The target was the DUF3347 domain-containing protein from Emticicia.

Target sequence: MKTIKHTIILIAFFASNTFAQNGKFDKIDAITANQVNTLINSYYAIKDALVATDGSKASIEAKNFLAKLDVIDQSKMTTEQKFFFKPLNERMSSDAKHISENKDPEHQREHFRELSTNMVSLIKAFGNTEDSFVQYCPMVKKSWLSNNKAIKNPYYGNKMLNCGKVTEIISKK

Starting minibinder sequence: NKEEEEEEFKEQFKLLVKFKKDIKRKYKNGEISEKEFRKEMKEFREMYKNFLDEVEKQGHFGLLIIFKFLMKLV

All structures and binding effects described here were computed, and none was measured.

## Round 1: E8D/L16A/E43P

Put simply, E8D/L16A/E43P made the binder adhere far less tightly in the prediction. In the parent, Glu8, Leu16 and Glu43 lay against target Lys165, Met139 and Lys159, respectively, the last through a salt bridge. The variant could not be reliably placed on the target. Lost hydrophobic contact or a proline in helix 2 may have contributed, but neither was tested alone.

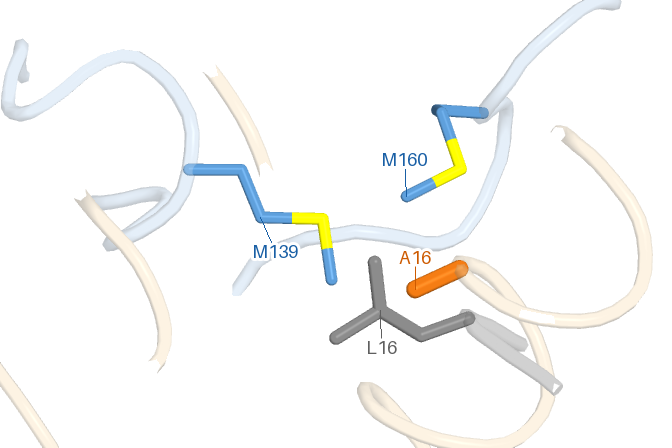
L16A is shown near target Met139 and Met160, with the old side chain gray, the new one orange and target residues blue. In every panel, a dashed line is a polar contact in that particular model; the description keeps to bonds found in a majority of the models.

## Round 2: E43D

With E43D in place, predicted binding was about the same. The shorter aspartate kept the salt bridge to target Lys159 but no longer rested against that side chain, and binder Met47 lost contact with target Met160. Neither loss appeared costly, and the parent was retained.

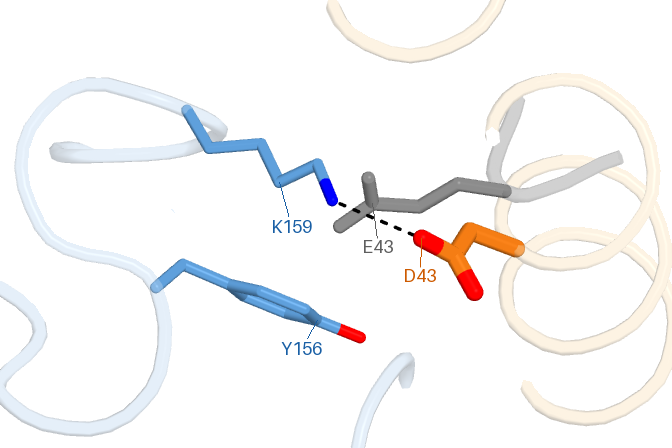
E43D is shown with target Tyr156 and Lys159.

## Round 3: E8L

When the binder took on E8L, its modelled engagement with the target was impaired. Leucine at this helix 1 position lay against target Lys165, as glutamate had, so the contacts did not explain the decline. The substitution was dropped.

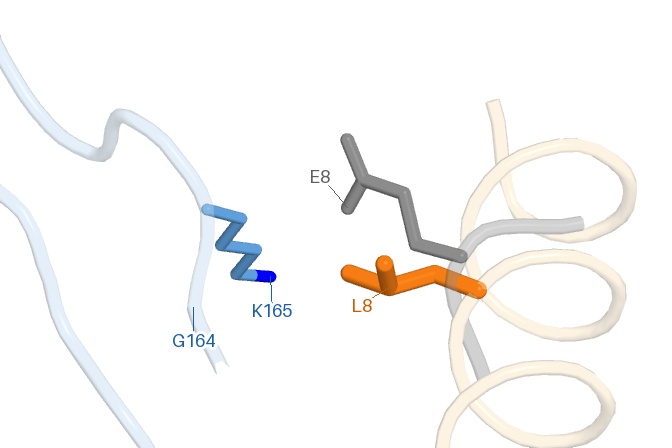
E8L is shown with target Gly164 and Lys165.

## Round 4: E43D/M47P/L73F

The binder was modified through E43D/M47P/L73F, and its computed affinity fell. Asp43 lost the salt bridge to target Lys159 and sat near the like-charged target Glu106, while binder Asp53 lost its pairing with target Lys141. Pro47 kept methionine's contacts with target Met139, Tyr156 and Met160, and position 73, in helix 3, still made no lasting contact. Because E43D alone had been tolerated, proline-induced distortion of helix 2 was a plausible but unproven cause. The parent was kept.

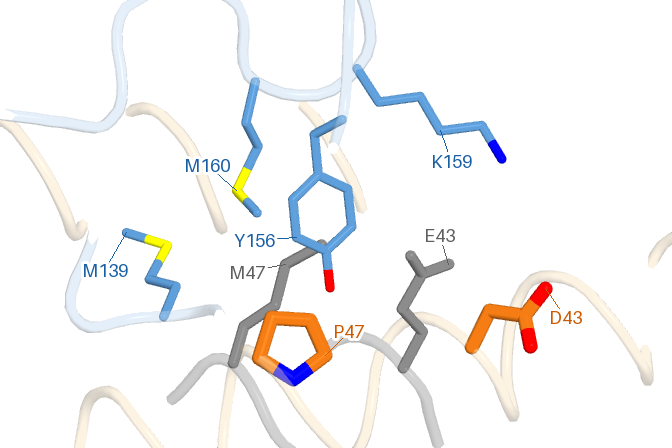
M47P and E43D are shown with target Met139, Tyr156, Lys159 and Met160.

## Round 5: E8I

In short, E8I left the binder holding the target about as tightly as before in the model, and was not adopted. Ile8 remained against target Lys165, which gained a salt bridge from binder Glu5, while binder Met47 lost contact with target Met160. The new charge pair may have offset the removal of Glu8, although why isoleucine and leucine differed was unclear.

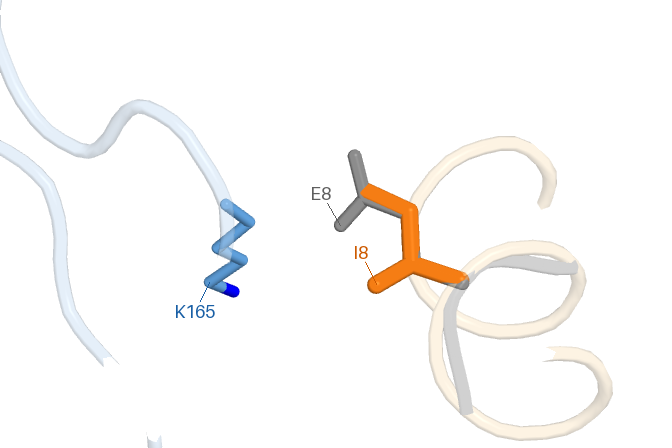
E8I is shown with target Lys165.

## Round 6: E8R/L16A/E43Y

With E8R/L16A/E43Y in place, predicted binding was much worse, and the variant was discarded. No dependable bound structure emerged. The substitutions put a positive charge where Glu8 had met target Lys165, shortened the side chain touching target Met139, and removed an acidic partner of target Lys159. L16A was shared with round 1, which suggested, without establishing, that Leu16 mattered.

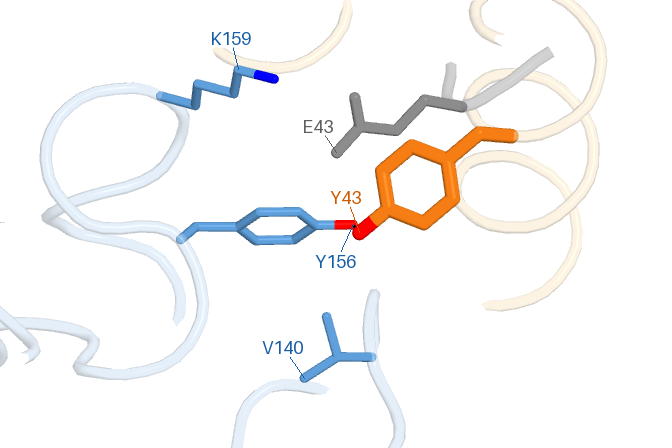
E43Y is shown with target Val140, Tyr156 and Lys159.

## Round 7: E43Q

Once the binder carried E43Q, its expected engagement was severely impaired. The neutral glutamine gave up the salt bridge to target Lys159 and lay against target Tyr156 instead. However, binder Glu40 took over the pairing with Lys159, and binder Lys39 paired with target Glu106, so the contacts did not readily account for so large a loss. Glu43 was retained.

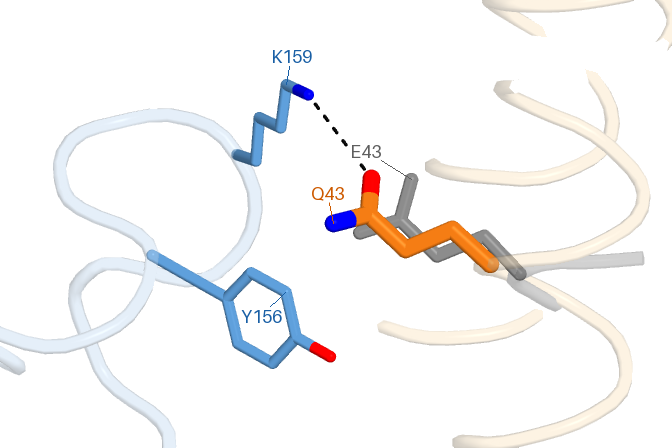
E43Q is shown with target Tyr156 and Lys159.

## Round 8: L15H/M47A/K57E

L15H/M47A/K57E was introduced, and the binder's predicted affinity rose. His15, in helix 1, kept leucine's contacts with target Met160 and Asn162, reached Cys163, and hydrogen-bonded to the Asn162 backbone. In helix 2, the smaller Ala47 stayed against target Met139. Glu57 formed a salt bridge with target Lys141, displacing binder Asp53, whereas Lys57 had made no persistent contact.

Elsewhere, binder Gln12 moved from target Pro138 to hydrogen-bond with the Gly164 backbone, and binder Glu8 paired with target Lys165. Better polar complementarity probably helped, but no substitution could be credited individually. This variant became the parent.

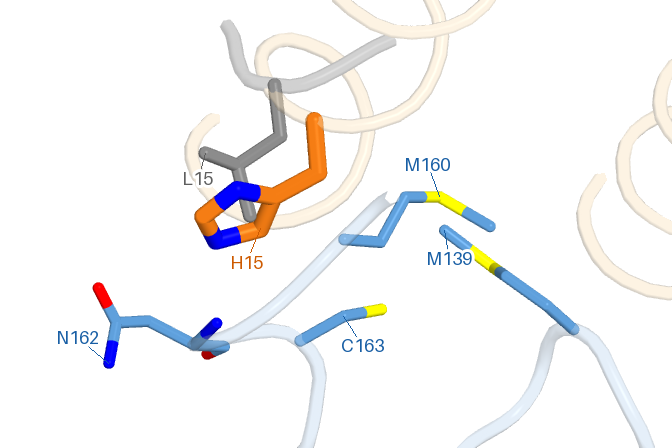
L15H is shown with target Met139, Met160, Asn162 and Cys163.

## Round 9: D53E

Simply stated, D53E left the modelled grip on the target essentially unchanged. The longer glutamate formed a salt bridge with target Lys141, which Asp53 had only grazed, while binder Gln12 no longer rested on target Gly164. With binder Glu57 already serving that lysine, another acid may have been redundant. The parent was kept.

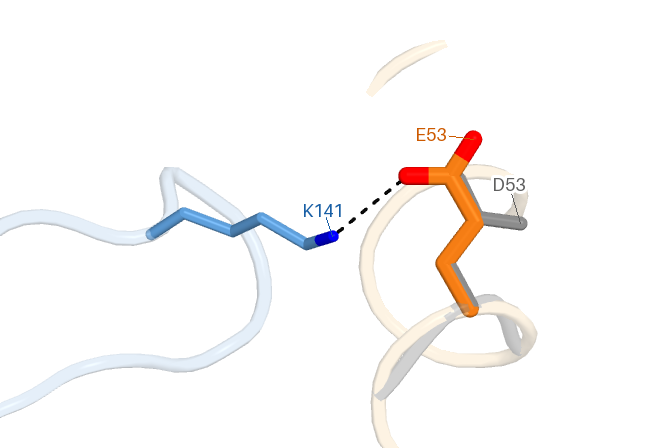
D53E is shown with target Lys141.

## Round 10: E8W

With E8W in place, the binder was predicted to bind better. Tryptophan gave up the salt bridge to target Lys165 but spread across Pro138, Gly164 and Lys165, and hydrogen-bonded to the Gly164 backbone. Binder Gln12 shifted onto target Cys163. A broad, flat ring apparently covered this patch in a way that leucine and isoleucine had not. Trp8 was carried forward into the new parent.

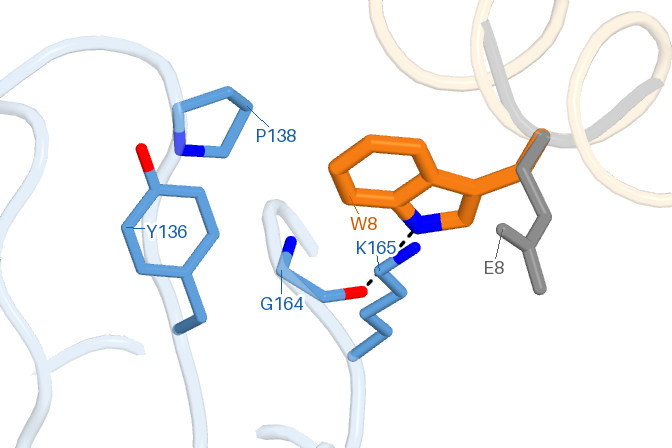
E8W is shown with target Tyr136, Pro138, Gly164 and Lys165, the old binder overlaid on the new pose.

## Round 11: Q12H/E40V/E57Q

When the binder acquired Q12H/E40V/E57Q, its computed engagement weakened. His12 preserved glutamine's contacts with target Cys163 and the Gly164 backbone and added Met139, while position 40 remained marginal to target Lys159. Gln57 lost the salt bridge to target Lys141, and binder Phe51 left target Pro138. The missing charge pair was a likely, though not isolated, contributor. The set was dropped.

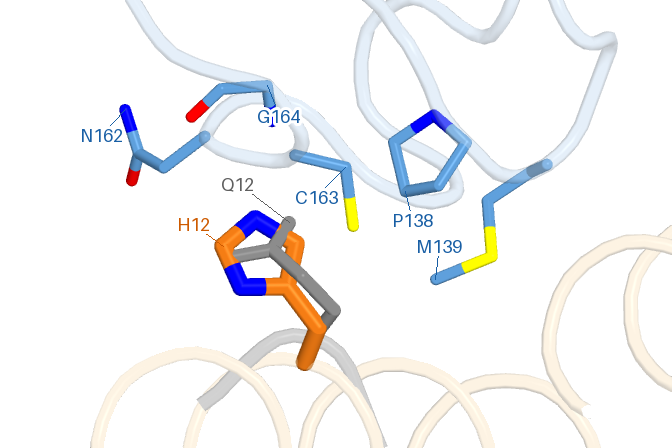
Q12H is shown with target Pro138, Met139, Asn162, Cys163 and Gly164.

## Round 12: F19N/A47V/E54L

The binder was altered by F19N/A47V/E54L, and its predicted affinity fell sharply. Asn19 traded the phenyl ring's contact with target Lys159 and Met160 for hydrogen bonds to the Asn158 and Lys159 backbone. Val47 touched target Met160 instead of Met139, and Leu54 lost the hydrogen bond to target Tyr136, lying against target Leu10 and Pro138. The binder also moved, taking Trp8 from target Gly164 and Lys165 toward target Phe13 and Phe14. The loss probably reflected this wider rearrangement, and the parent was retained.

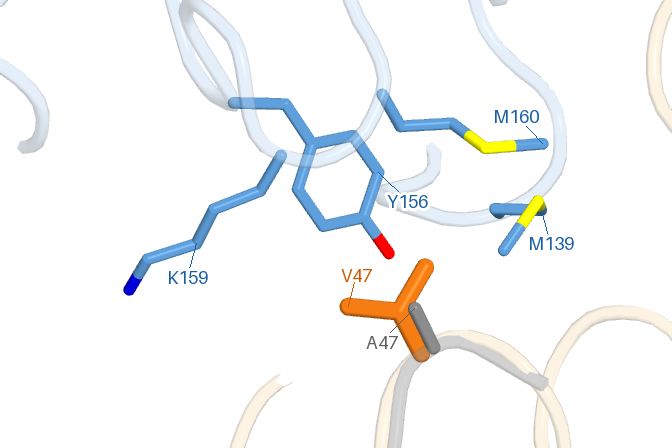
A47V is shown with target Met139, Tyr156, Lys159 and Met160, the old binder overlaid on the new pose.

## Round 13: W8Q

Put simply, W8Q loosened the binder's predicted hold on the target. Glutamine hydrogen-bonded to target Lys165 but lost the ring's coverage of Pro138, Gly164 and Lys165, along with its backbone hydrogen bond. Binder Glu54 replaced Phe51 against target Pro138. A polar contact seemed a poor exchange for the aromatic surface, and Trp8 stayed.

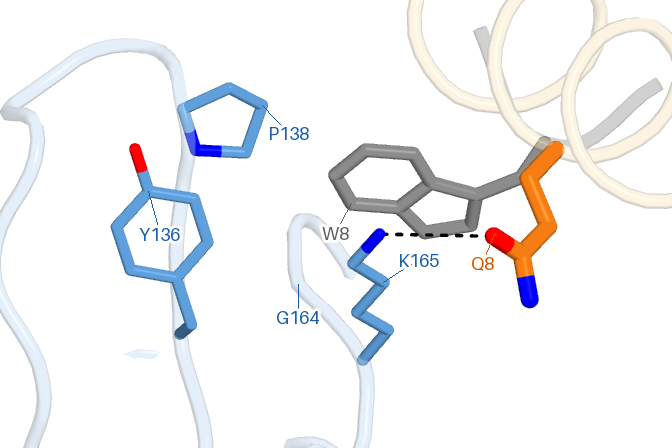
W8Q is shown with target Tyr136, Pro138, Gly164 and Lys165.

## Round 14: W8F

With W8F in place, modelled binding was comparable to the parent's. Phenylalanine covered the same target residues, Pro138, Gly164 and Lys165, but could not donate a side-chain hydrogen bond to Gly164. This suggested that the ring's surface mattered more than that bond. The parent was unchanged.

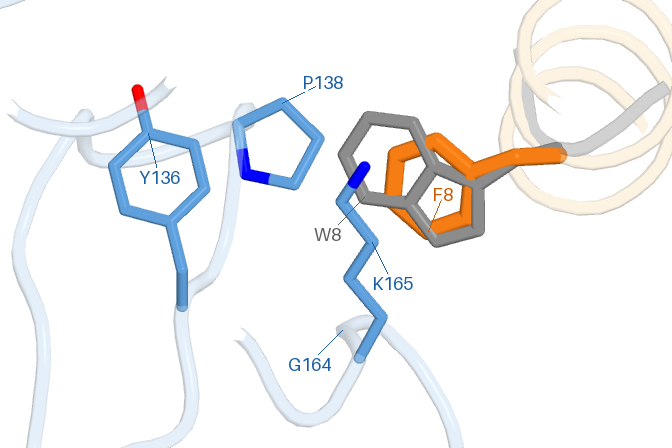
W8F is shown with target Tyr136, Pro138, Gly164 and Lys165.

## Round 15: E43M

When the binder took on E43M, its expected engagement was preserved. Methionine lost the salt bridge to target Lys159 but stayed against Tyr156 and touched Glu106. Binder Glu40 paired with Lys159 instead, and binder Lys39 lost its bridge to Glu106. Charge at position 43 thus seemed dispensable in this parent, although Glu40 had also stepped in during round 7, leaving the contrast with glutamine unexplained. Met43 was not adopted.

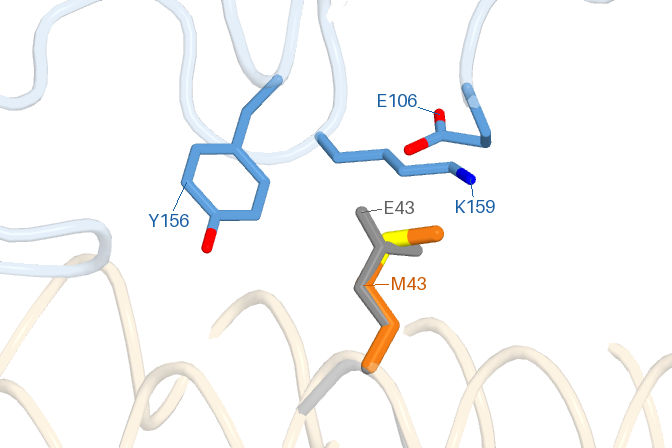
E43M is shown with target Glu106, Tyr156 and Lys159.

## Round 16: W8E/E54D/E57K

W8E/E54D/E57K was applied, and computed affinity dropped steeply. Glu8 regained its salt bridge to target Lys165 at the expense of the aromatic contacts. Asp54 kept the hydrogen bond to target Tyr136 but rested on Pro138 instead. Lys57 put a positive charge beside target Lys141, which paired with binder Asp53 again. Ring loss and charge repulsion plausibly compounded each other, and the variant was discarded.

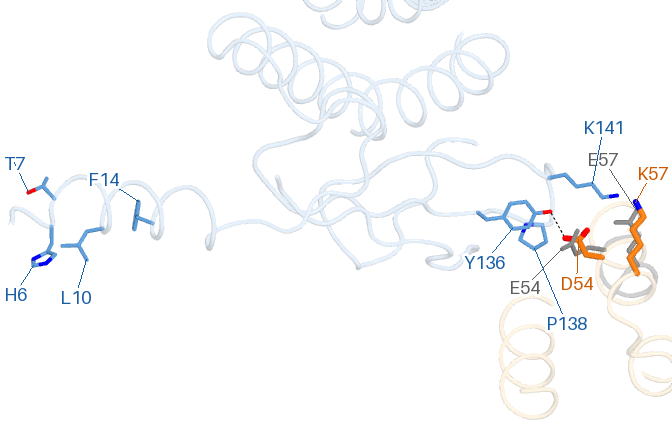
E54D and E57K are shown with nearby target residues, including Tyr136, Pro138 and Lys141.

## Round 17: E5R/E40R/E46K

In brief, E5R/E40R/E46K left the binder attached about as tightly as before in the prediction. The original glutamates had only brushed target Lys165, Lys159 and Met139, respectively. Arg5 and Arg40 made no lasting contact, Lys46 remained marginal, and binder Gln12 lost contact with target Cys163. These positions were probably too peripheral for charge reversal to matter, and the parent was kept.

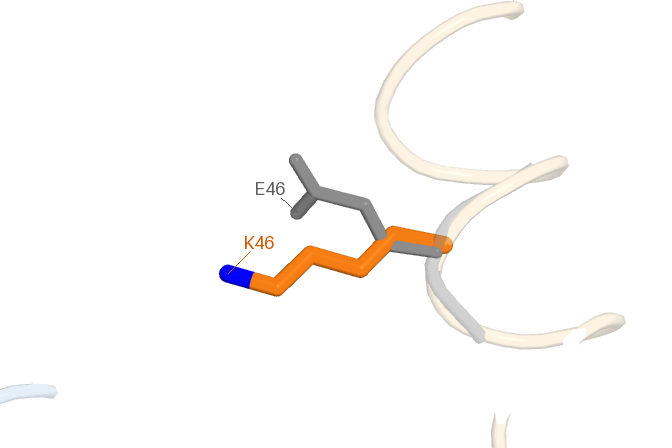
E46K is shown, with no target residue close enough to be drawn.

## Final design and target preferences

The best design came from round 10 and carried E8W/L15H/M47A/K57E. It was predicted to bind far better than the starting binder, with a confidently modelled interface.

Final sequence: NKEEEEEWFKEQFKHLVKFKKDIKRKYKNGEISEKEFRKEMKEFREAYKNFLDEVEEQGHFGLLIIFKFLMKLV

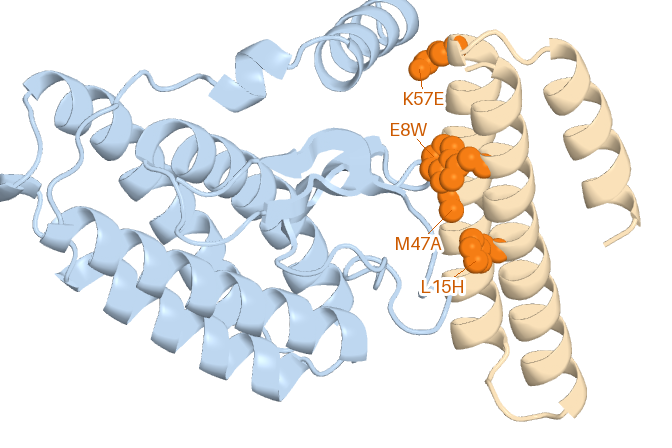
The final complex is shown with the target pale blue, the binder pale orange and side chains differing from the start as orange spheres.

In helix 1, the predictions favored an aromatic ring at binder position 8, either tryptophan or phenylalanine, over target Pro138, Gly164 and Lys165. The best design continued along that target loop with the polar Gln12 and His15, and placed the hydrophobic Leu16 and Phe19 against target Met139, Met160 and Lys159.

In helix 2, the favored arrangement set the small Ala47, Asn50 and Phe51 around target Met139, with Asn50 hydrogen-bonded to its backbone. Polar partners flanked this core: binder Lys39 with target Glu106, Glu43 with Lys159, Glu54 with Tyr136 and Glu57 with Lys141. Position 43 also tolerated aspartate or methionine, each in the parent tested.

The predictions disfavored leucine or glutamine at position 8 and glutamine at 43. On the weaker evidence of combined substitutions, they also argued against prolines in helix 2, smaller side chains at 16 or 19, and loss or reversal of the negative charge at 57.